# Side-chain requirements of a minibinder against a DinB-like protein

The starting design was a helical minibinder of 66 residues that lay against helices of a bacterial DinB-like domain-containing protein. Its third helix formed most of the interface, with the second helix alongside.

Target sequence: MGAGFHVNDADRALLRQLRTLLLHLHKTLIDWQREEYELDHGTLQTTHLLQVIFNDEAFAWLRSMSGLIVRIDEALETRGQAPHKGGPYDAKGGPYEEPSIAPLVAQARELASPAAGSVYAERYHAALQELPEAVLAHRDLVTLLKLHNPPASA

Starting binder sequence: DLLRRIERLIERLAKRLLRKGVTDEDELYSRFQAAVDKYLPLLSDDEALYVYYVIERAIYRIIAEQ

In silico complex, binder last:
Amino acid sequence: MGAGFHVNDADRALLRQLRTLLLHLHKTLIDWQREEYELDHGTLQTTHLLQVIFNDEAFAWLRSMSGLIVRIDEALETRGQAPHKGGPYDAKGGPYEEPSIAPLVAQARELASPAAGSVYAERYHAALQELPEAVLAHRDLVTLLKLHNPPASA
Amino acid sequence: DLLRRIERLIERLAKRLLRKGVTDEDELYSRFQAAVDKYLPLLSDDEALYVYYVIERAIYRIIAEQ
């Protein structure tokens, strides 16, 4: 079981930027879905907001984004330790491989460019068609992701 | 303040649920929601959304620790 998760300074900066953009986009999309929900159900009081966001099927498509935000928070909370001082060797004497943020970045890329045919893709594109705020947040996210596109390797 | 009190409450409940071995997400959420329910009338919408993220993070940790 991997105990020491370590993220270098450049990767940490990327994750902070990614978290900021995803938080803004997620809130924009939550507010949009809430407005749609309220058209059908009347004003949503704060006392019910948490329950509706978590349990109502209307909000289910947004959970992959909040899940990614949580994973990024966790990666940032463990913070890169002081430079890794060479803990126990890996058992086969190979170089100790640094943990990677690549899965987090890949998930962000999928959310920003979703494959057609899913409920998520349909709702995300609908939001972009209706909300200038969503378009701006989307653009900022895609720009960040393009600047940090990892090279393909075998 | 109130958000920090809620965070500590969620943290304590998370430790109990982990110790009990609860792994069902719907049950975990139900337990966290019940614990914070009395505070929700005191929160703004933004604060309630923050609590949503705190709960999601707690559930993530419990499942990852199993």
């Amino acid at each position: 079981m991997g105990a020491g998760f370590h993220v270098n300074d450049a990767d940490r900066a990327l994750l902070r930027q990614l978290r900021t953009l995803l938080l803004h986009l997620h809130k924009t999309l939550i507010d949009w879905q809430r407005e749609e929900y309220e058209l059908d159900h009347g004003t949503l009081q704060t006392t019910h907001l948490l329950q509706v966001i978590f349990n109502d099927e209307a909000f289910a498509w947004l959970r992959s984004m909040s899940g990614l935000i949580v994973r990024i928070d966790e990666a940032l909370e463990t913070r890169g330790q002081a430079p890794h001082k060479g803990g126990p060797y890996d058992a086969k004497g190979g170089p100790y491989e640094e943990p990677s943020i690549a899965p987090l970045v890949a998930q962000a890329r999928e959310l920003a460019s979703p494959a057609a045919g899913s409920v998520y893709a349909e709702r995300y594109h609908a939001a972009l068609q209706e909300l200038p705020e969503a378009v701006l947040a989307h653009r900022d996210l895609v720009t960040l992701l393009k600047l940090h596109n990892p090279p393909a390797s075998a | 303040d109130l958000l920090r009190r809620i965070e500590r409450l969620i943290e304590r409940l998370a430790k109990r649920l982990l110790r009990k071995g609860v792994t069902d997400e719907d049950e975990l959420y139900s337990r966290f929601q019940a614990a914070v329910d009395k505070y929700l009338p005191l929160l703004s919408d933004d604060e309630a959304l923050y609590v949503y993220y705190v709960i999601e993070r707690a559930i993530y940790r419990i499942i990852a620790e199993q």

All structures and outcomes reported here were computed, and although plausible, they have not been confirmed by measurement.

At the centre, binder Tyr29, Tyr52, Glu56 and Ile59 gathered around target Phe54. Near the beginning of helix 3, binder Asp45 and Asp46 formed salt bridges with target Arg34 and Lys27, respectively. Towards its other end the charges were reversed, with binder Arg57 and Arg61 paired with target Asp73 and Glu74. Each candidate was made from, and compared with, the best design so far.

## The binding face of helix 3

The first candidate changed aspartate 46 to asparagine and arginine 61 to glutamate, and was disfavored by the calculation. Asn46 kept a hydrogen bond to target Lys27 but could not form the salt bridge, while Glu61 placed a negative charge beside target Glu74. Poorer charge pairing at either end of the helix could account for the result.

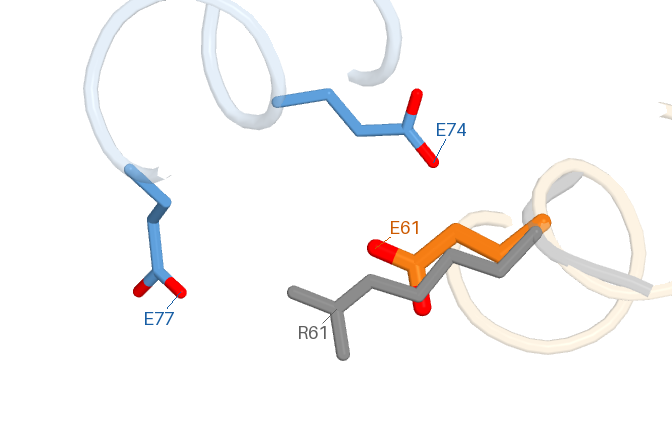
Arginine 61 to glutamate beside target Glu74 and Glu77, with the old side chain in gray, the new one in orange and target residues in blue. In every panel, a dashed line is a polar contact in that particular model; the text counts only contacts that most of the models share.

Changing tyrosine 52 to methionine and glutamate 56 to alanine, in the middle of the helix, was also disfavored. Met52 retained the packing against target Leu50, Ile53 and Phe54, but Ala56 lost contact with target Phe54 and only grazed Val70. Neither new side chain could hydrogen-bond to target Ser66 as its predecessor had, so the centre probably fitted less completely.

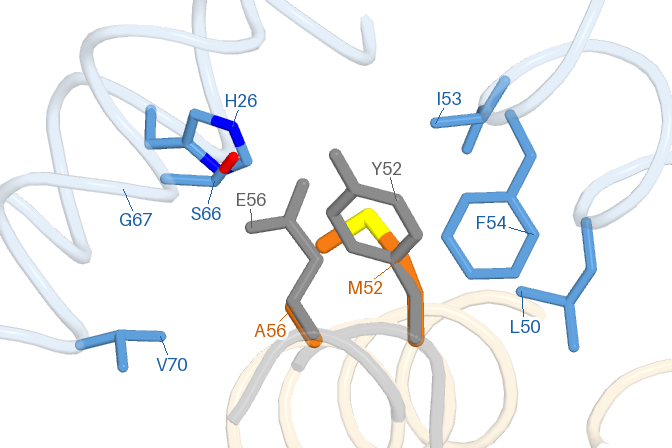
Tyrosine 52 to methionine and glutamate 56 to alanine, with target Leu50, Ile53, Phe54, Ser66 and Val70.

The calculation strongly disfavored glutamate 56 to proline. The glutamate had touched target Phe54 and Ser66, whereas the proline variant could not be placed reliably on the target. Proline lacks a backbone amide hydrogen and may have distorted the main binding helix.

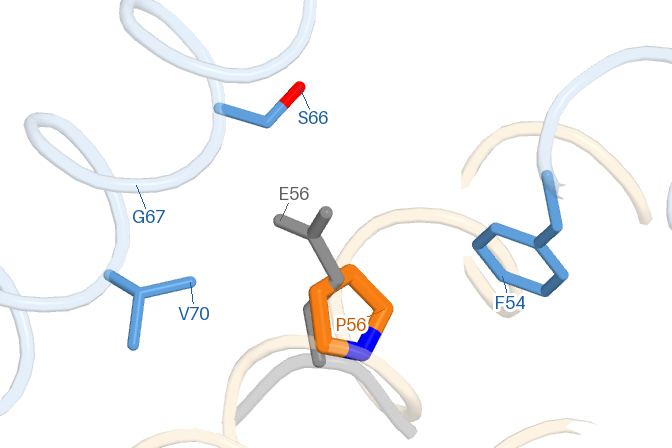
Glutamate 56 to proline, with target Phe54, Ser66, Gly67 and Val70.

A single substitution of arginine 57 to histidine was disfavored. His57 rested against target Val70 and Asp73, but the salt bridge to Asp73 and the contact with target Glu74 were gone. A shorter, mostly uncharged side chain presumably suited this acidic patch less well.

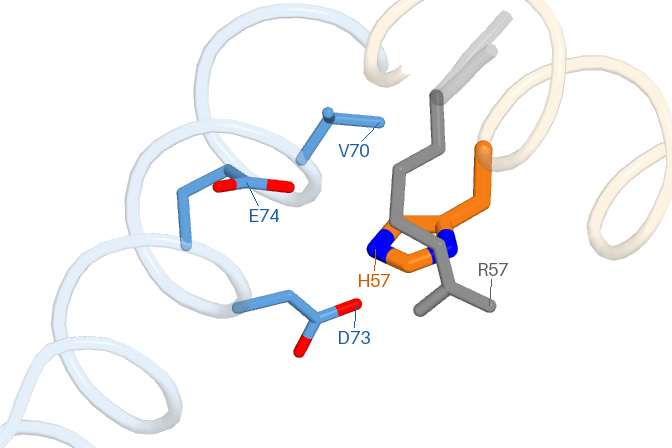
Arginine 57 to histidine, with target Val70, Asp73 and Glu74.

## The flanks of the central patch

Leucine 40 to tyrosine in helix 2, combined with isoleucine 59 to leucine in helix 3, was disfavored by the calculation. Tyr40 kept the leucine's contacts with target Thr47 and Leu50 and also reached Gln51, and binder Tyr53 gained contact with target Ile69. Leu59, however, no longer lay against target Phe54. That loss may have outweighed the gains, although the bulkier tyrosine could also have been responsible.

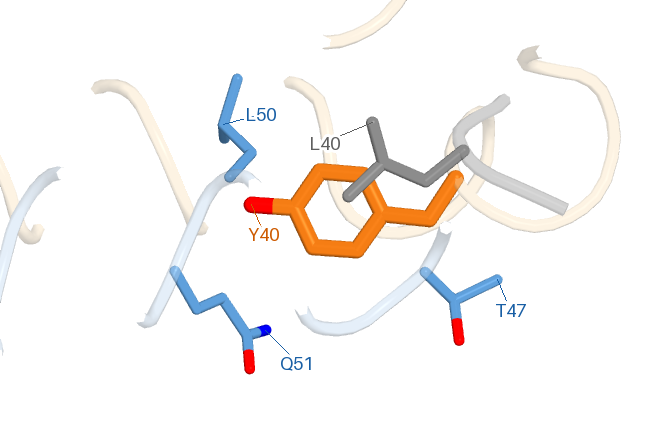
Leucine 40 to tyrosine, with target Thr47, Leu50 and Gln51.

The next candidate paired glutamine 33 to leucine with tyrosine 53 to glutamate and was strongly disfavored. Gln33 had touched target Gln51 from helix 2, while Tyr53, on helix 3, had covered target Leu23 and hydrogen-bonded to His26. No dependable arrangement emerged for the new complex. A charge on this partly nonpolar surface may have been costly, but its effect could not be separated from that of Leu33.

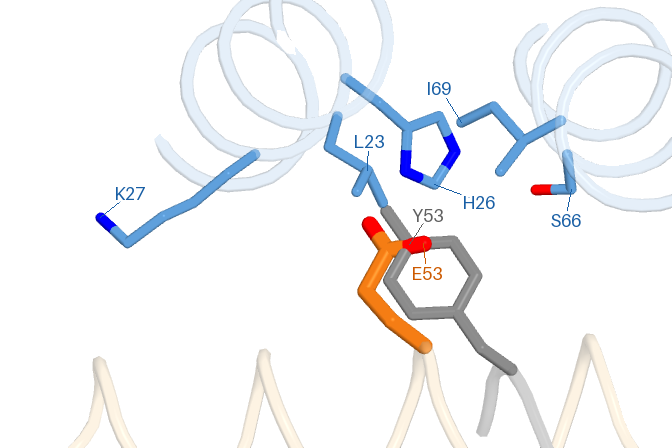
Tyrosine 53 to glutamate, with target Leu23, His26, Lys27, Ser66 and Ile69.

Serine 44 to leucine together with arginine 61 to phenylalanine was likewise heavily disfavored. Ser44, in the loop before helix 3, had only brushed target Thr46, whereas Arg61 had paired with target Glu74. Phenylalanine cannot supply that charge, but the binder's position became too uncertain to attribute the result to either substitution.

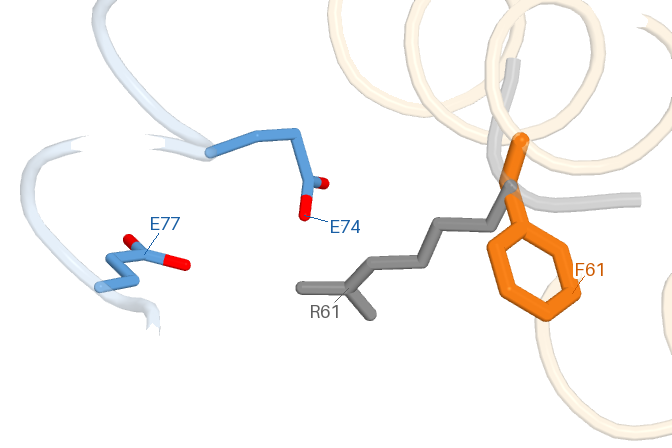
Arginine 61 to phenylalanine, with target Glu74 and Glu77.

When tyrosine 53 was changed to phenylalanine and arginine 57 to tyrosine, the calculation disfavored the pair by a wide margin. The substitutions removed the hydroxyl available to target His26 and the charge facing target Asp73. Without a trustworthy structure, the new contacts could not be assessed.

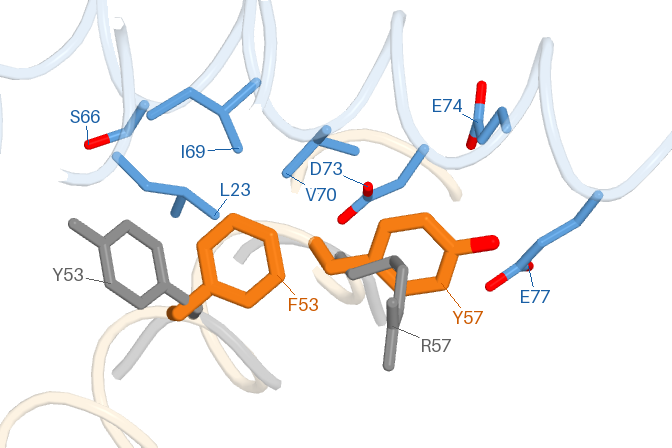
Tyrosine 53 to phenylalanine and arginine 57 to tyrosine, with target Leu23, Ile69, Val70, Asp73 and Glu74.

Tyrosine 53 to leucine, made alone, was neither favored nor disfavored, and the starting design remained the best so far. Leu53 exchanged the contacts with target Leu23 and His26 for packing against Ser66, and binder Arg57 moved its salt bridge from target Asp73 to Glu74. The hydrogen bond to target His26 thus appeared dispensable, making its loss an unlikely sole explanation for the earlier results at this position.

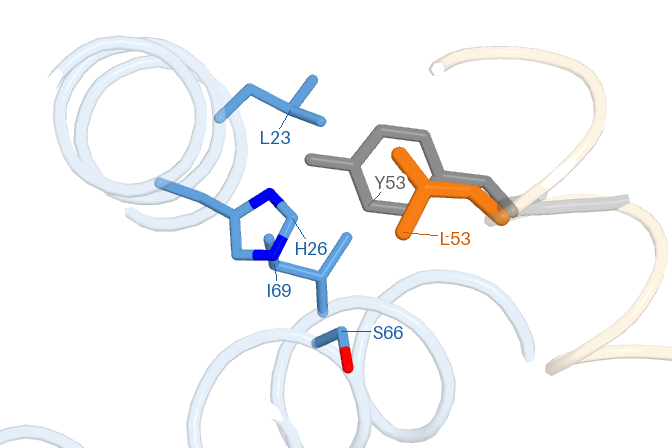
Tyrosine 53 to leucine, with target Leu23, His26, Ser66 and Ile69.

## Around target Leu50, Phe54 and Arg63

In helix 2, tyrosine 29 to isoleucine was strongly favored by the calculation and gave the new best design so far. Ile29 stayed against target Phe54 but gave up the tyrosine's hydrogen bonding to the backbone of target Leu50 and Gln51. Salt bridges appeared elsewhere, joining binder Glu25 and Glu56 to target Arg63, and binder Arg57 to target Glu74. The smaller side chain may have let the binder settle into better charge pairing, a reminder that a substitution can act beyond its immediate neighbors.

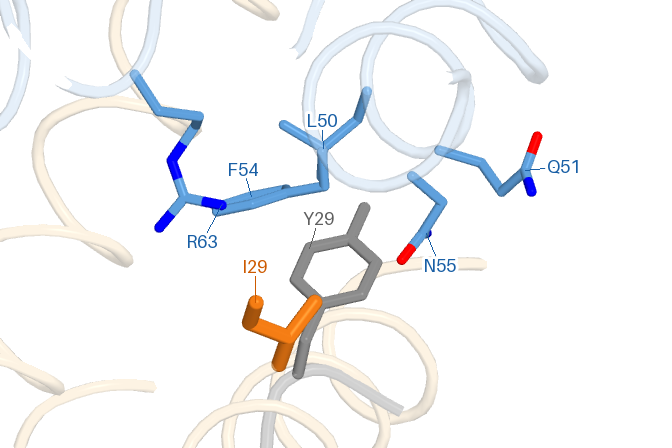
Tyrosine 29 to isoleucine, with target Leu50, Gln51, Phe54, Asn55 and Arg63.

On this background, the calculation favored alanine 48 to isoleucine with tyrosine 52 to phenylalanine, and both helix 3 substitutions were carried forward. Ile48 packed against target Thr46, Leu49 and Leu50, which alanine had scarcely reached. Phe52 lost the hydrogen bond to target Ser66 but kept the ring's packing on Leu50, Ile53, Phe54 and Ser66, and extended it to Arg63. Fuller nonpolar packing was a likely cause, though neither substitution was tested alone.

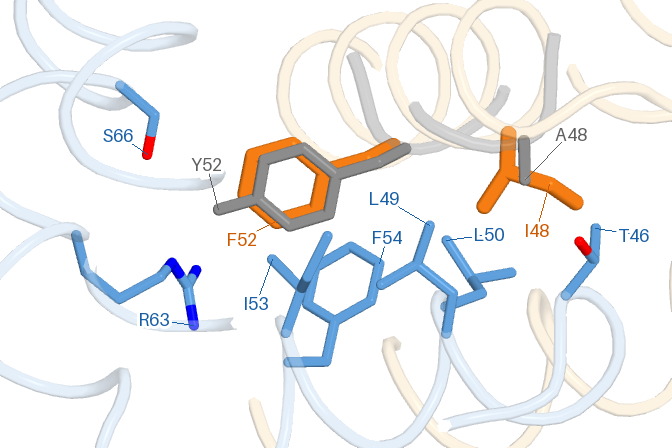
Alanine 48 to isoleucine and tyrosine 52 to phenylalanine, with target Thr46, Leu49, Leu50, Ile53, Phe54, Arg63 and Ser66.

## Helix ends

Near the binder's C-terminus, alanine 64 to arginine and glutamate 65 to alanine left the calculation essentially indifferent and were not retained. Neither original residue had a persistent contact with the target. Arg64 only skimmed target Glu74 and Gln81, Ala65 stayed clear, and binder Arg61 lost a salt bridge it had by then acquired with target Glu77, at little apparent cost.

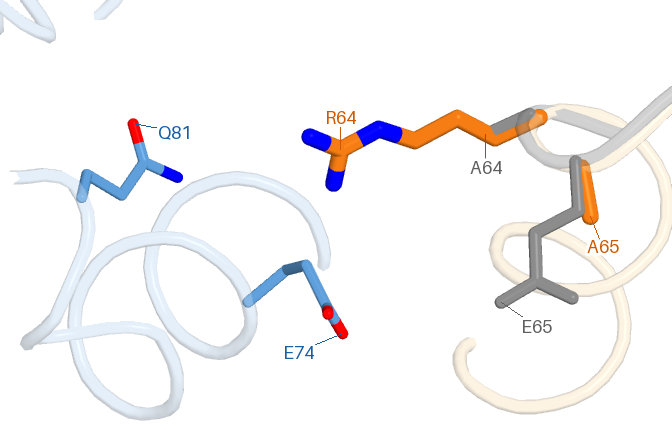
Alanine 64 to arginine and glutamate 65 to alanine, with target Glu74 and Gln81.

Proline 41 to alanine, at the end of helix 2, also made no appreciable difference, and the proline was kept. Its packing against target Thr47 dwindled to a light touch with alanine, suggesting that this peripheral contact contributed little.

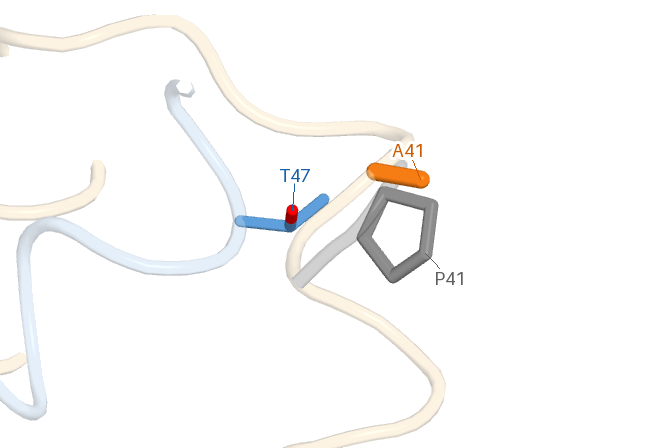
Proline 41 to alanine, with target Thr47.

A candidate combining isoleucine 29 to methionine with arginine 61 to proline was disfavored. Met29 still lay on target Phe54, but Pro61 forfeited the salt bridges to target Glu74 and Glu77. Binder Phe52 also left target Leu50, while binder Arg57 lost its bridge to target Glu77 and approached the like charge of target Arg19. Lost charge pairing and a disturbed helix end were plausible causes, although a contribution from methionine could not be excluded.

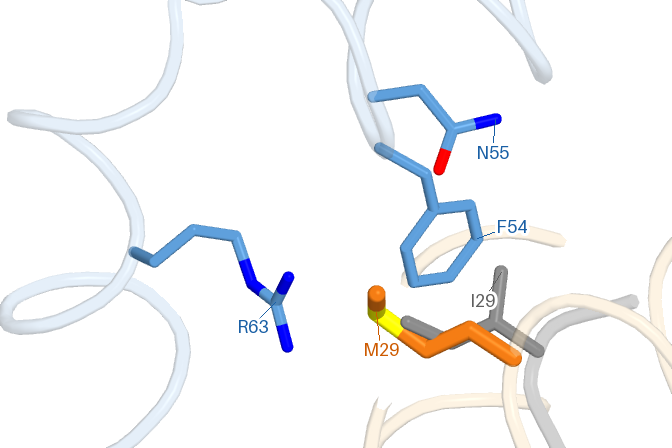
Isoleucine 29 to methionine, with target Phe54, Asn55 and Arg63.

## The loops and the middle of helix 3

Serine 44 to threonine with tyrosine 53 to leucine came out about level with the best design so far and was not adopted. In the loop, threonine touched target Thr46 as lightly as serine had. Leu53 again met target Ser66, leaving Leu23, His26 and Ile69, while binder Phe52 gained a contact with target His26 that may have compensated.

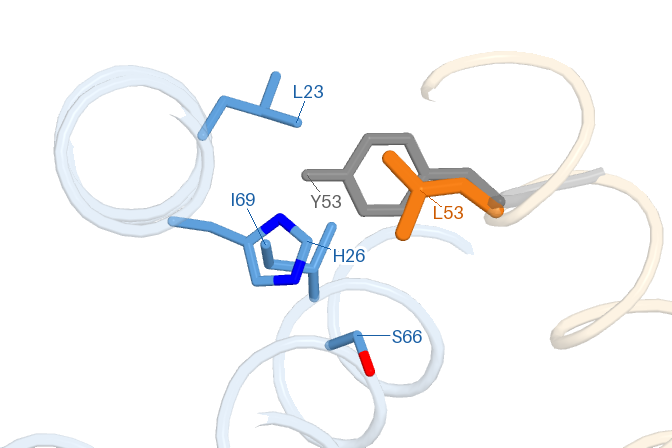
Tyrosine 53 to leucine, shown among target Leu23, His26, Ser66 and Ile69.

The calculation showed no clear preference when threonine 23 was changed to serine and arginine 57 to lysine, so neither was carried forward. Loop position 23 had no lasting target contact with either residue. Lys57 kept the packing on target Val70 and formed salt bridges with Asp73 and Glu77, where arginine had bridged to Glu74 and Glu77. Taken with the histidine result, this suggested that a long, positive side chain mattered more than its exact partners.

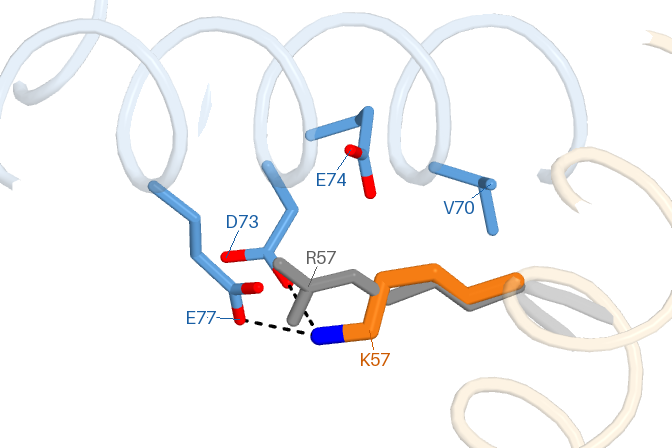
Arginine 57 to lysine, with target Val70, Asp73, Glu74 and Glu77.

Leucine 43 to glutamate with glutamate 56 to alanine was strongly disfavored. The loop residue lost only a faint contact with target Thr46. Ala56, however, lost the salt bridge to target Arg63 and the hydrogen bond to Ser66, and hardly reached Phe54 and Val70. Binder Gln33 gained contacts with target Leu50 and Gln51, but binder Glu25, Leu40 and Asp45 lost interactions with target Arg63, Leu50 and Thr46, respectively. Removal of Glu56 was the likelier cause, consistent with the other candidates that lacked it, although Glu43 may have contributed.

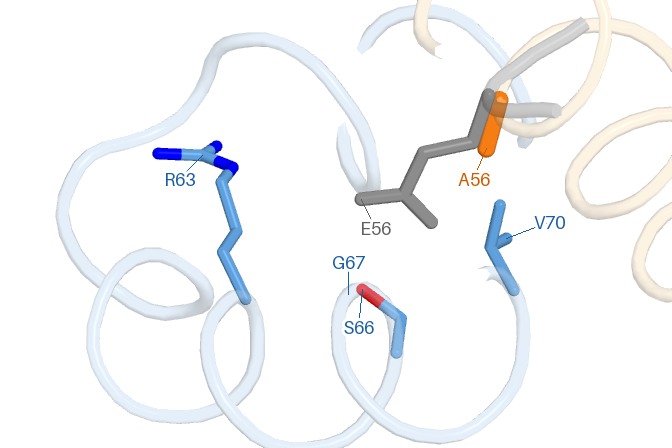
Glutamate 56 to alanine, with target Arg63, Ser66, Gly67 and Val70.

## The interface as a whole

The best design overall carried tyrosine 29 to isoleucine, alanine 48 to isoleucine and tyrosine 52 to phenylalanine. The calculation strongly favored it over the starting design, and its interface was predicted with confidence.

Final binder sequence: DLLRRIERLIERLAKRLLRKGVTDEDELISRFQAAVDKYLPLLSDDEILYVFYVIERAIYRIIAEQ

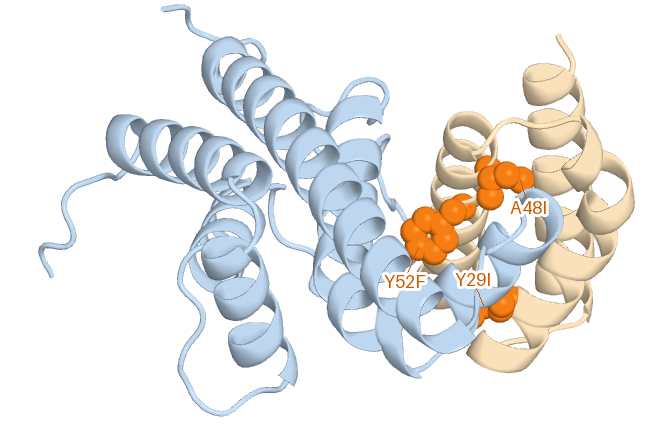
The final complex, with the target in pale blue, the binder in pale orange and the substituted side chains Ile29, Ile48 and Phe52 as orange spheres.

The predictions favored a nonpolar centre over target Leu50 and Phe54, with isoleucine rather than tyrosine at binder position 29 and the pairing of Ile48 with Phe52, supported by Leu40 and Ile55. Around it they favored complementary charges: binder Glu25 and Glu56 facing target Arg63, binder Asp45 and Asp46 facing target Arg34 and Lys27, and arginine or lysine at binder position 57, together with Arg61, facing the acidic patch of target Asp73, Glu74 and Glu77. Binder position 53 accepted tyrosine or leucine, and positions 23, 41, 64 and 65 tolerated the changes tried.

Although several of these inferences rested on paired substitutions, the predictions argued against proline within helix 3, shortening Glu56 to alanine, an acidic residue at position 53, and loss of the positive charge at position 57 or 61.